Student: How does a nanobody grip a site where acidic side chains, small hydrophobic patches and exposed backbone lie side by side? The target is a response regulatory domain-containing protein from Actinomycetes.

Target: MTNVLVLGRERHLVDASIAIITENGFQAIGVTRDEEAFALLDTGQFAAVLVGSGVEFASRPPVKRHAAPHGTVVLEARRVPMQTVQEHVRDEIVPQLRQL

Starting binder: EVQLVESGGGLVQPGRSLTLSCAASGFTLRYRAMGWYRQAPGKQRELVAAISEEVPVYADSVKGRFTISRDNAKNSIYLQMNSLRPEDTALYYCARARRGYKRRGNLVWGQGTQVTVSS

Backbone model:
């Protein structure tokens, strides 16, 4: 089963992303703090990490460093104006997860 | 060869405590992120707690009740389980990342130790 880590800053948006990901047949775990994400990435259990658009630029290189040793794919959310998190995840993230 | 051996499971009454142990051999645990996972009958295996260096992460369902810890001298991790509930009944596994440049999410698992919480 493909396991996905969701890193975002607002819990309700992380939870919304998890709901869509799990509705589409994947497993997902969500966190809002970088240190928690690093600890989880280091377990090597994830095929992908979804980085929410609200995650600061400074946090992104460390996420990539923790993902790389395990082959975890880093997916960076790039929502357009008027697109909900649910729409973005369903329309753009889930198709990428299916290609893994 | 890498081995992980869980122990400490058993039958306990609700509200009681258990400590699970995971002894590692074939690698130095100090430099590896480790996790405790559980699988109840008919359910998918789920993360209970993970630890990387000194940073623990817990599933929401166990926060405040369970504590993961590491003893590098004994090459072991532990899960202290307090205030046990019937829904904690499961086969508990420890696991570590396998280096898998082609197979993301591929872990090395132990054989598991059964925890049953029943009155």
């Amino acid at each position: 089963m493909t396991n996905v880590l969701v890193l975002g800053r607002e819990r309700h948006l992380v939870d919304a992303s998890i709901a869509i990901i799990t509705e589409n047949g994947f497993q997902a775990i969500g966190v809002t703090r970088d240190e928690e994400a690093f600890a989880l990435l280091d377990t090597g259990q994830f095929a992908a990490v979804l980085v929410g658009s609200g995650v600061e630029f400074a946090s992104r290189p460390p996420v990539k460093r923790h993902a790389a040793p395990h082959g975890t794919v880093v997916l960076e959310a790039r929502r357009v104006p008027m697109q909900t998190v649910q729409e973005h995840v369903r329309d753009e993230i889930v198709p990428q997860l299916r290609q893994l | 060869e890498v081995q992980l051996v869980e122990s400490g499971g058993g039958l306990v009454q609700p509200g009681r405590s258990l400590t699970l142990s995971c002894a590692a051999s074939g690698f130095t645990l100090r430099y590896r992120a480790m996790g405790w996972y559980r699988q109840a009958p008919g359910k998918q295996r789920e993360l209970v707690a993970a630890i990387s260096e000194e940073v623990p992460v817990y599933a929401d369902s166990v926060k405040g009740r369970f504590t993961i810890s590491r003893d590098n001298a004994k090459n072991s991790i532990y899960l202290q389980m307090n205030s046990l509930r019937p829904e904690d009944t499961a086969l508990y596994y420890c696991a570590r990342a396998r280096r898998g440049y082609k197979r993301r999410g591929n872990l090395v698992w132990g054989q598991g130790t059964q925890v049953t919480v029943s009155s």

Tutor: It must fit the surface and replace the hydrogen bonds of any water it displaces. All structures and outcomes here are computed rather than measured. Numbering is sequential along each chain, with no antibody scheme.

Student: The binder's Ala33, in CDR1, rests against target Asp42 and Thr43. Should A33Y be avoided?

Tutor: Yes, predicted binding drops sharply, and no reliable pose emerges. The ring probably cannot fit against this helix.

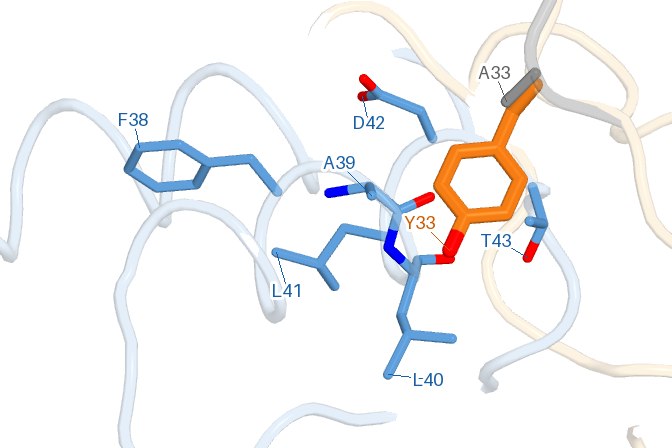
A33Y overlaid on the earlier pose near target Asp42 and Thr43, with the old side chain gray, the new orange and target residues blue. Here and below, any dashes link polar atoms that lie close in one sampled model; the text follows the consensus of the predictions, so the two can differ.

Student: Which way does affinity shift with A33N plus R104W, where CDR3's Arg104 only grazes the target around Phe46, Ala47 and His70?

Tutor: Far downward, by prediction, with no dependable pose. Asparagine may crowd the helix, but either swap could be responsible.

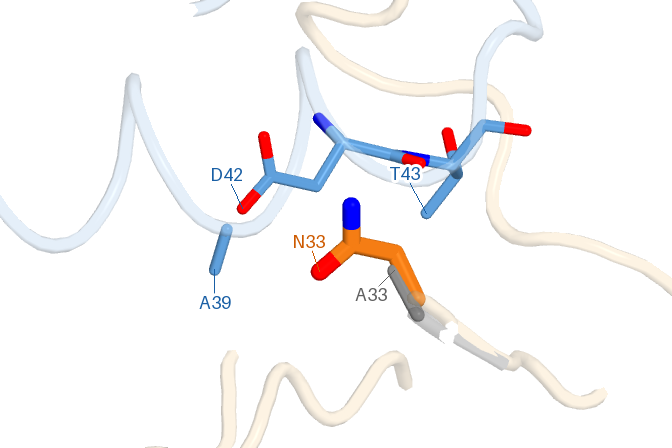
A33N overlaid on the earlier pose near target Ala39, Asp42 and Thr43.

Student: Consider E53K with A97N. CDR2's Glu53 has no steady contact; CDR3's Ala97 touches target Thr43, their backbones hydrogen-bonded. Is binding raised, lowered or preserved?

Tutor: Raised, in the model, making this the running best. Asn97 still touches Thr43 and now bonds to target Asp42's backbone. Lys53 finds no partner, though its charge may suit the acidic helix. Neither swap earns sole credit.

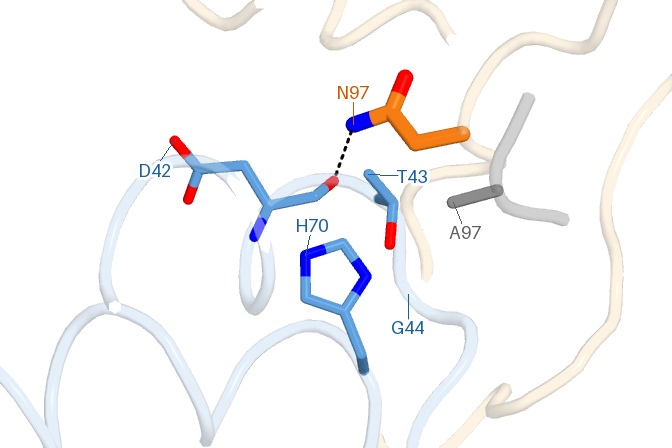
A97N beside target Asp42 and Thr43.

Student: CDR2's Ala50 brushes target Leu40 and Thr43, while CDR3's Gly105 shares a backbone hydrogen bond with target Gly44. Should A50E with G105N be avoided?

Tutor: Yes, expected binding plunges and the pose is uncertain. A buried carboxylate or the loss of glycine's flexibility could explain it.

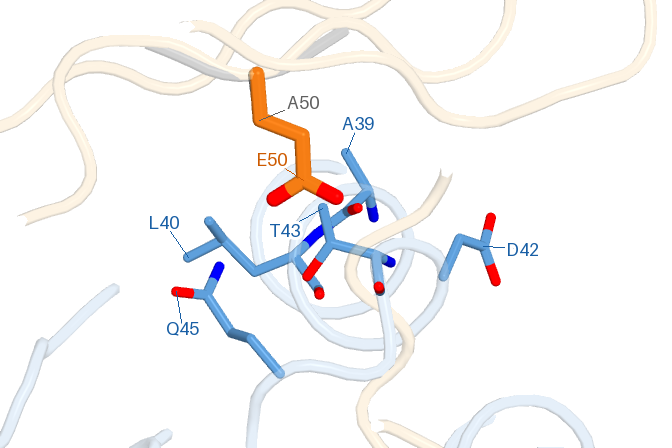
A50E overlaid on the earlier pose near target Leu40 and Thr43.

Student: CDR2's Glu54 has no lasting contact. Which way does E54D shift affinity?

Tutor: Upward; affinity likely rises, and the swap is kept. Asp54 also lacks a partner. Framework Gln44 gains packing against target Gln27, but the contacts offer no direct explanation.

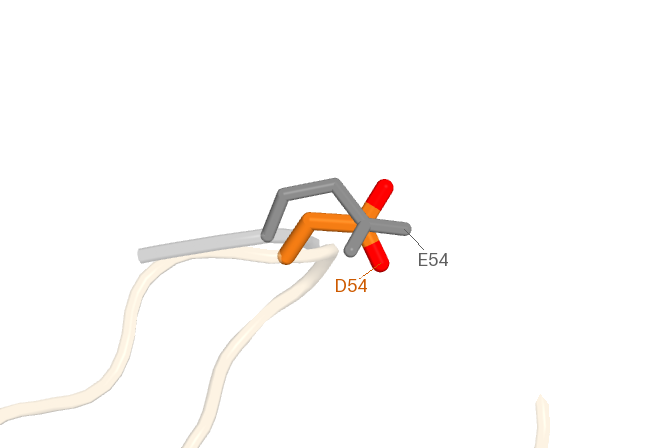
E54D, with no target residue close enough to draw.

Student: Consider R104K. The binder's Arg104 now lies against target Phe46 and Ala47. Does binding rise, fall or hold?

Tutor: Predicted binding falls. Lys104 makes no steady contact, although binder Lys102 now meets target Gly71. Charge is conserved, so arginine's reach or flat guanidinium probably matters.

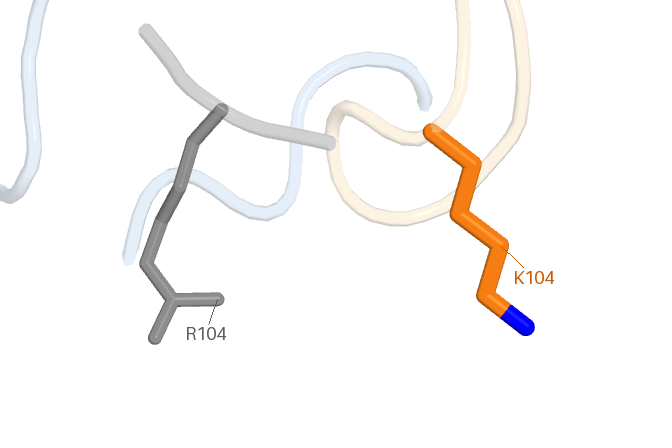
R104K, with the old binder overlaid on the new pose and no target residue nearby.

Student: In the running best, Lys102 skims target His70 and Gly71, and Gly105 skims target Gly44 and Gln45. Should K102L with G105L be avoided?

Tutor: Yes, modelled binding drops steeply. Neither leucine engages steadily, though binder Arg98 gains a backbone hydrogen bond to His70. Together they may reshape CDR3.

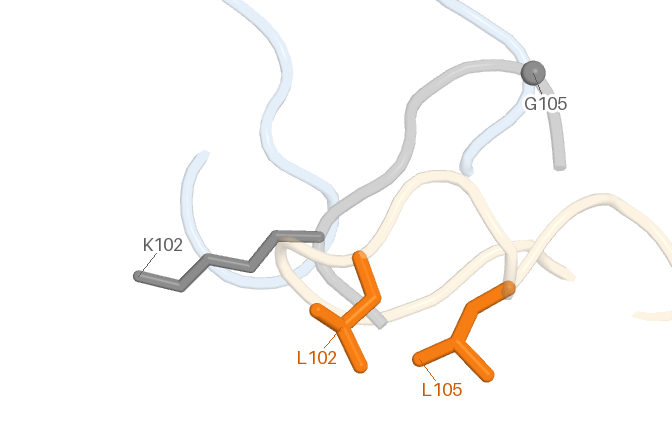
K102L and G105L, with the old binder overlaid on the new pose and no target residue nearby.

Student: CDR2's Ser52 nestles against target Ala39 and Asp42, hydrogen-bonding to the latter. Where does S52I send affinity?

Tutor: Likely far downward, with no trustworthy pose. Isoleucine removes the hydroxyl and adds bulk, and both probably hurt.

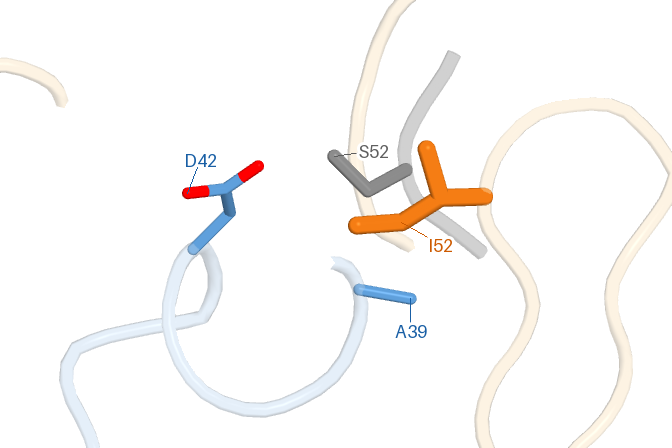
S52I beside target Ala39 and Asp42.

Student: Consider V57M with N97L. CDR2's Val57 contacts target Glu36 and Leu40; binder Asn97 holds target Asp42 and Thr43. Is binding raised, lowered or preserved?

Tutor: Greatly lowered, by prediction, and the pose is unresolved. Either side chain might fit poorly; this round cannot separate them.

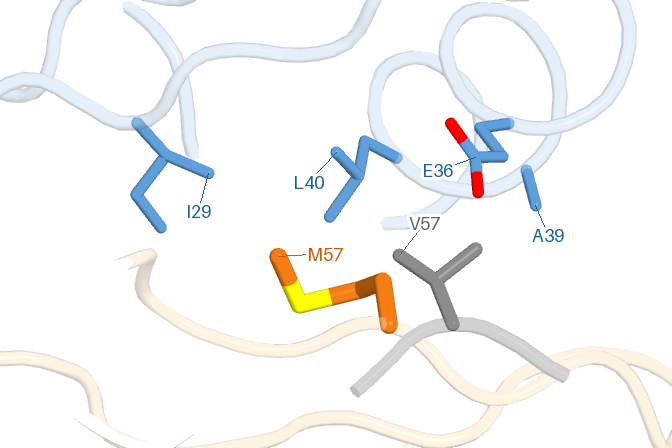
V57M beside target Ile29, Glu36 and Leu40.

Student: Should N97L be avoided when paired with K102R, at the binder lysine that skims target His70 and Gly71?

Tutor: Yes, computed binding falls heavily, without a reliable pose. Suspicion rests on the recurring leucine, though this pairing doesn't isolate it.

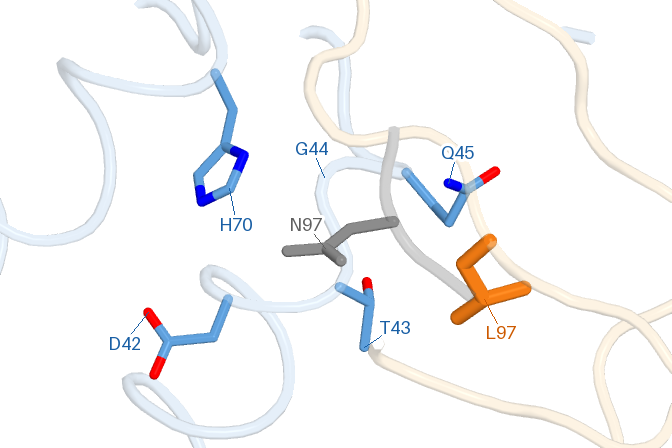
N97L beside target Asp42, Thr43 and Gly44.

Student: CDR3's Arg103 lightly touches target Gly44 and His70. Which way does R103G move affinity?

Tutor: Downward; affinity likely drops. Gly103 just brushes target His70 and Gly71. Such faint contacts explain little, but lost positive charge or a floppier loop might.

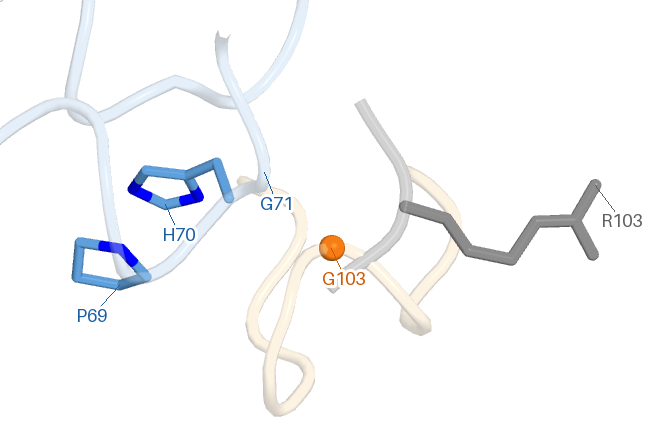
R103G near target His70 and Gly71.

Student: Consider S52M, replacing the binder serine bonded to target Asp42. Does binding rise, fall or hold?

Tutor: Predicted binding falls sharply, leaving no convincing pose. Flexible methionine fares like branched isoleucine, suggesting a need for small size, the hydroxyl, or both.

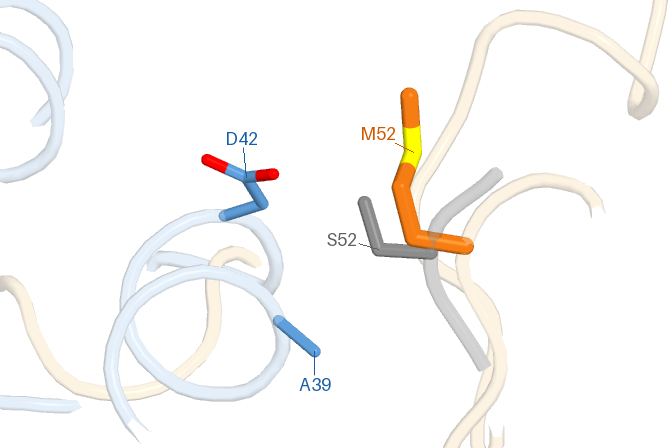
S52M overlaid on the earlier pose near target Ala39 and Asp42.

Student: Binder Ala50 borders target Leu40 and Thr43, and binder Asn97 bonds to target Asp42's backbone. Should A50D with N97Q be avoided?

Tutor: Yes, expected binding is much weaker and the pose unsettled. The acidic helix may repel aspartate, or glutamine may be too long.

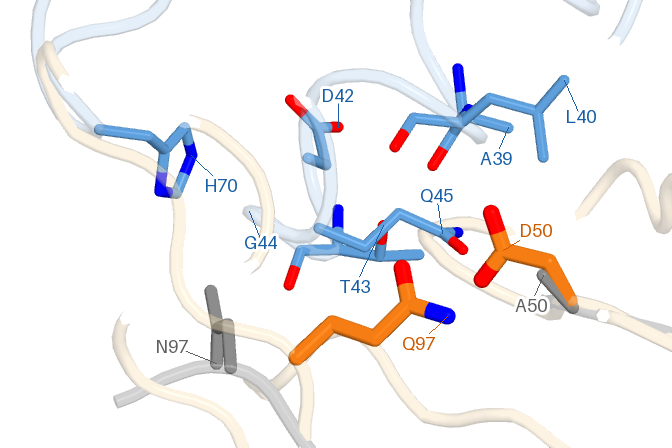
A50D and N97Q overlaid on the earlier pose near target Leu40, Asp42 and Thr43.

Student: Which way does affinity go with N97L alone, replacing the amide beside target Asp42 and Thr43?

Tutor: Far downward in the model, with no dependable pose, so this swap suffices. Leucine probably crowds polar backbone that its side chain cannot hydrogen-bond to.

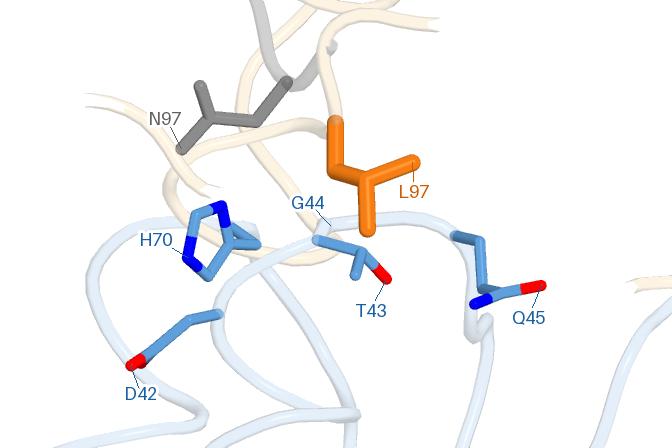
N97L overlaid on the earlier pose near target Asp42 and Thr43.

Student: Consider P56K with N97A. CDR2's Pro56 has no steady partner, while binder Asn97 has that bond to target Asp42. Is binding raised, lowered or preserved?

Tutor: Greatly raised, by prediction, giving a new running best. Ala97 regains its backbone bond with target Thr43, Lys56 makes no steady contact, and binder Ser52 loses its packing against Asp42. Added positive charge, a freer CDR2 backbone or alanine's easier fit could each contribute.

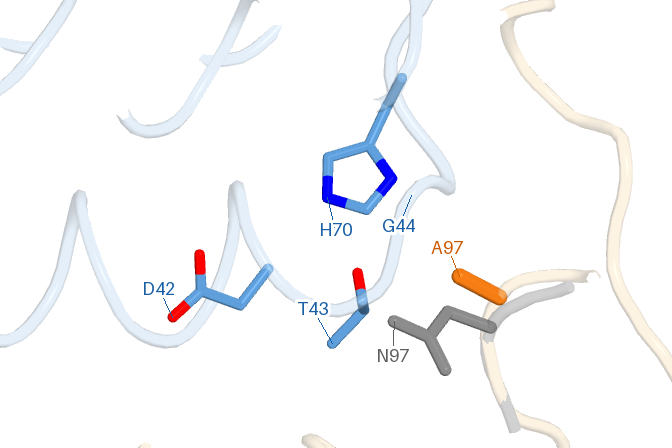
N97A beside target Asp42 and Thr43.

Student: The binder's Val57 sits against target Glu36 and Leu40. Should V57I be avoided?

Tutor: Yes, predicted binding drops. Ile57 keeps both contacts, but binder Gln44 loses its packing against target Gln27, and binder Gly105 its backbone bond with target Gly44. The extra carbon may nudge the whole binder.

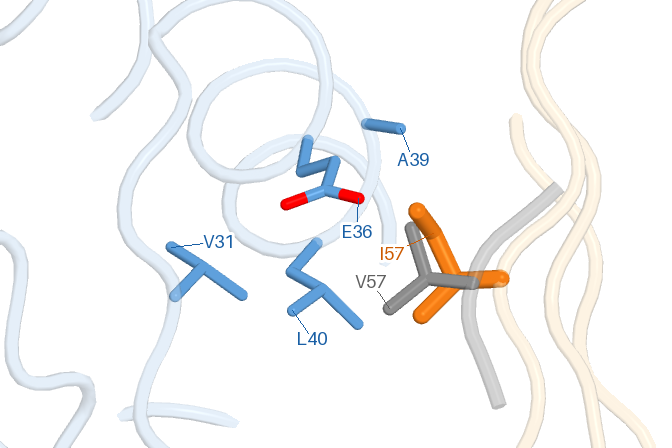
V57I beside target Glu36 and Leu40.

Student: Which design comes out best overall?

Tutor: The one carrying E53K, E54D and P56K, with alanine back at 97. Its predicted binding is far better than the start's, and its interface is confidently modelled.

Best design: EVQLVESGGGLVQPGRSLTLSCAASGFTLRYRAMGWYRQAPGKQRELVAAISKDVKVYADSVKGRFTISRDNAKNSIYLQMNSLRPEDTALYYCARARRGYKRRGNLVWGQGTQVTVSS

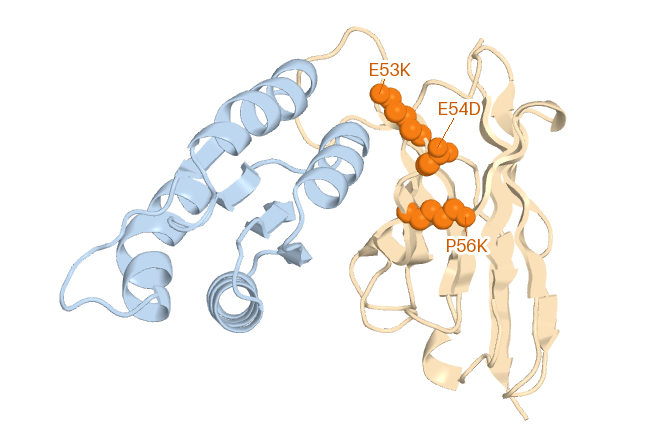
The final complex, with the target pale blue, the binder pale orange and side chains differing from the start as orange spheres.

Student: So what does this target want from a binder?

Tutor: The predictions favor compact side chains against the target's acidic helix. Binder Ala33 covers target Asp42 and Thr43, Ser52 hydrogen-bonds to that aspartate, and Ala97 bonds to that threonine's backbone. Binder Val55 covers target Glu35 and Ala39, and binder Val57 covers target Glu36 and Leu40.

In CDR3, they favor Arg104, which contacts target Ala47 and His70, and Arg103 beside it. Binder Gly105 bonds to target Gly44, and binder Leu107 leans on the same loop. Framework Tyr37, Gln44, Arg45 and Leu47, never varied, extend the interface across target Met1, Gln27, Ile29 and Gln45.

The favored CDR2 carries Lys53, Asp54 and Lys56 outside the contact surface, though neither lysine is tested alone. In the binder, the predictions argue against bulk at 33, larger hydrophobic residues at 52 or 57, and leucine at 97. Acids at 50 and replacements for Gly105 also look risky, but that evidence comes only from paired swaps.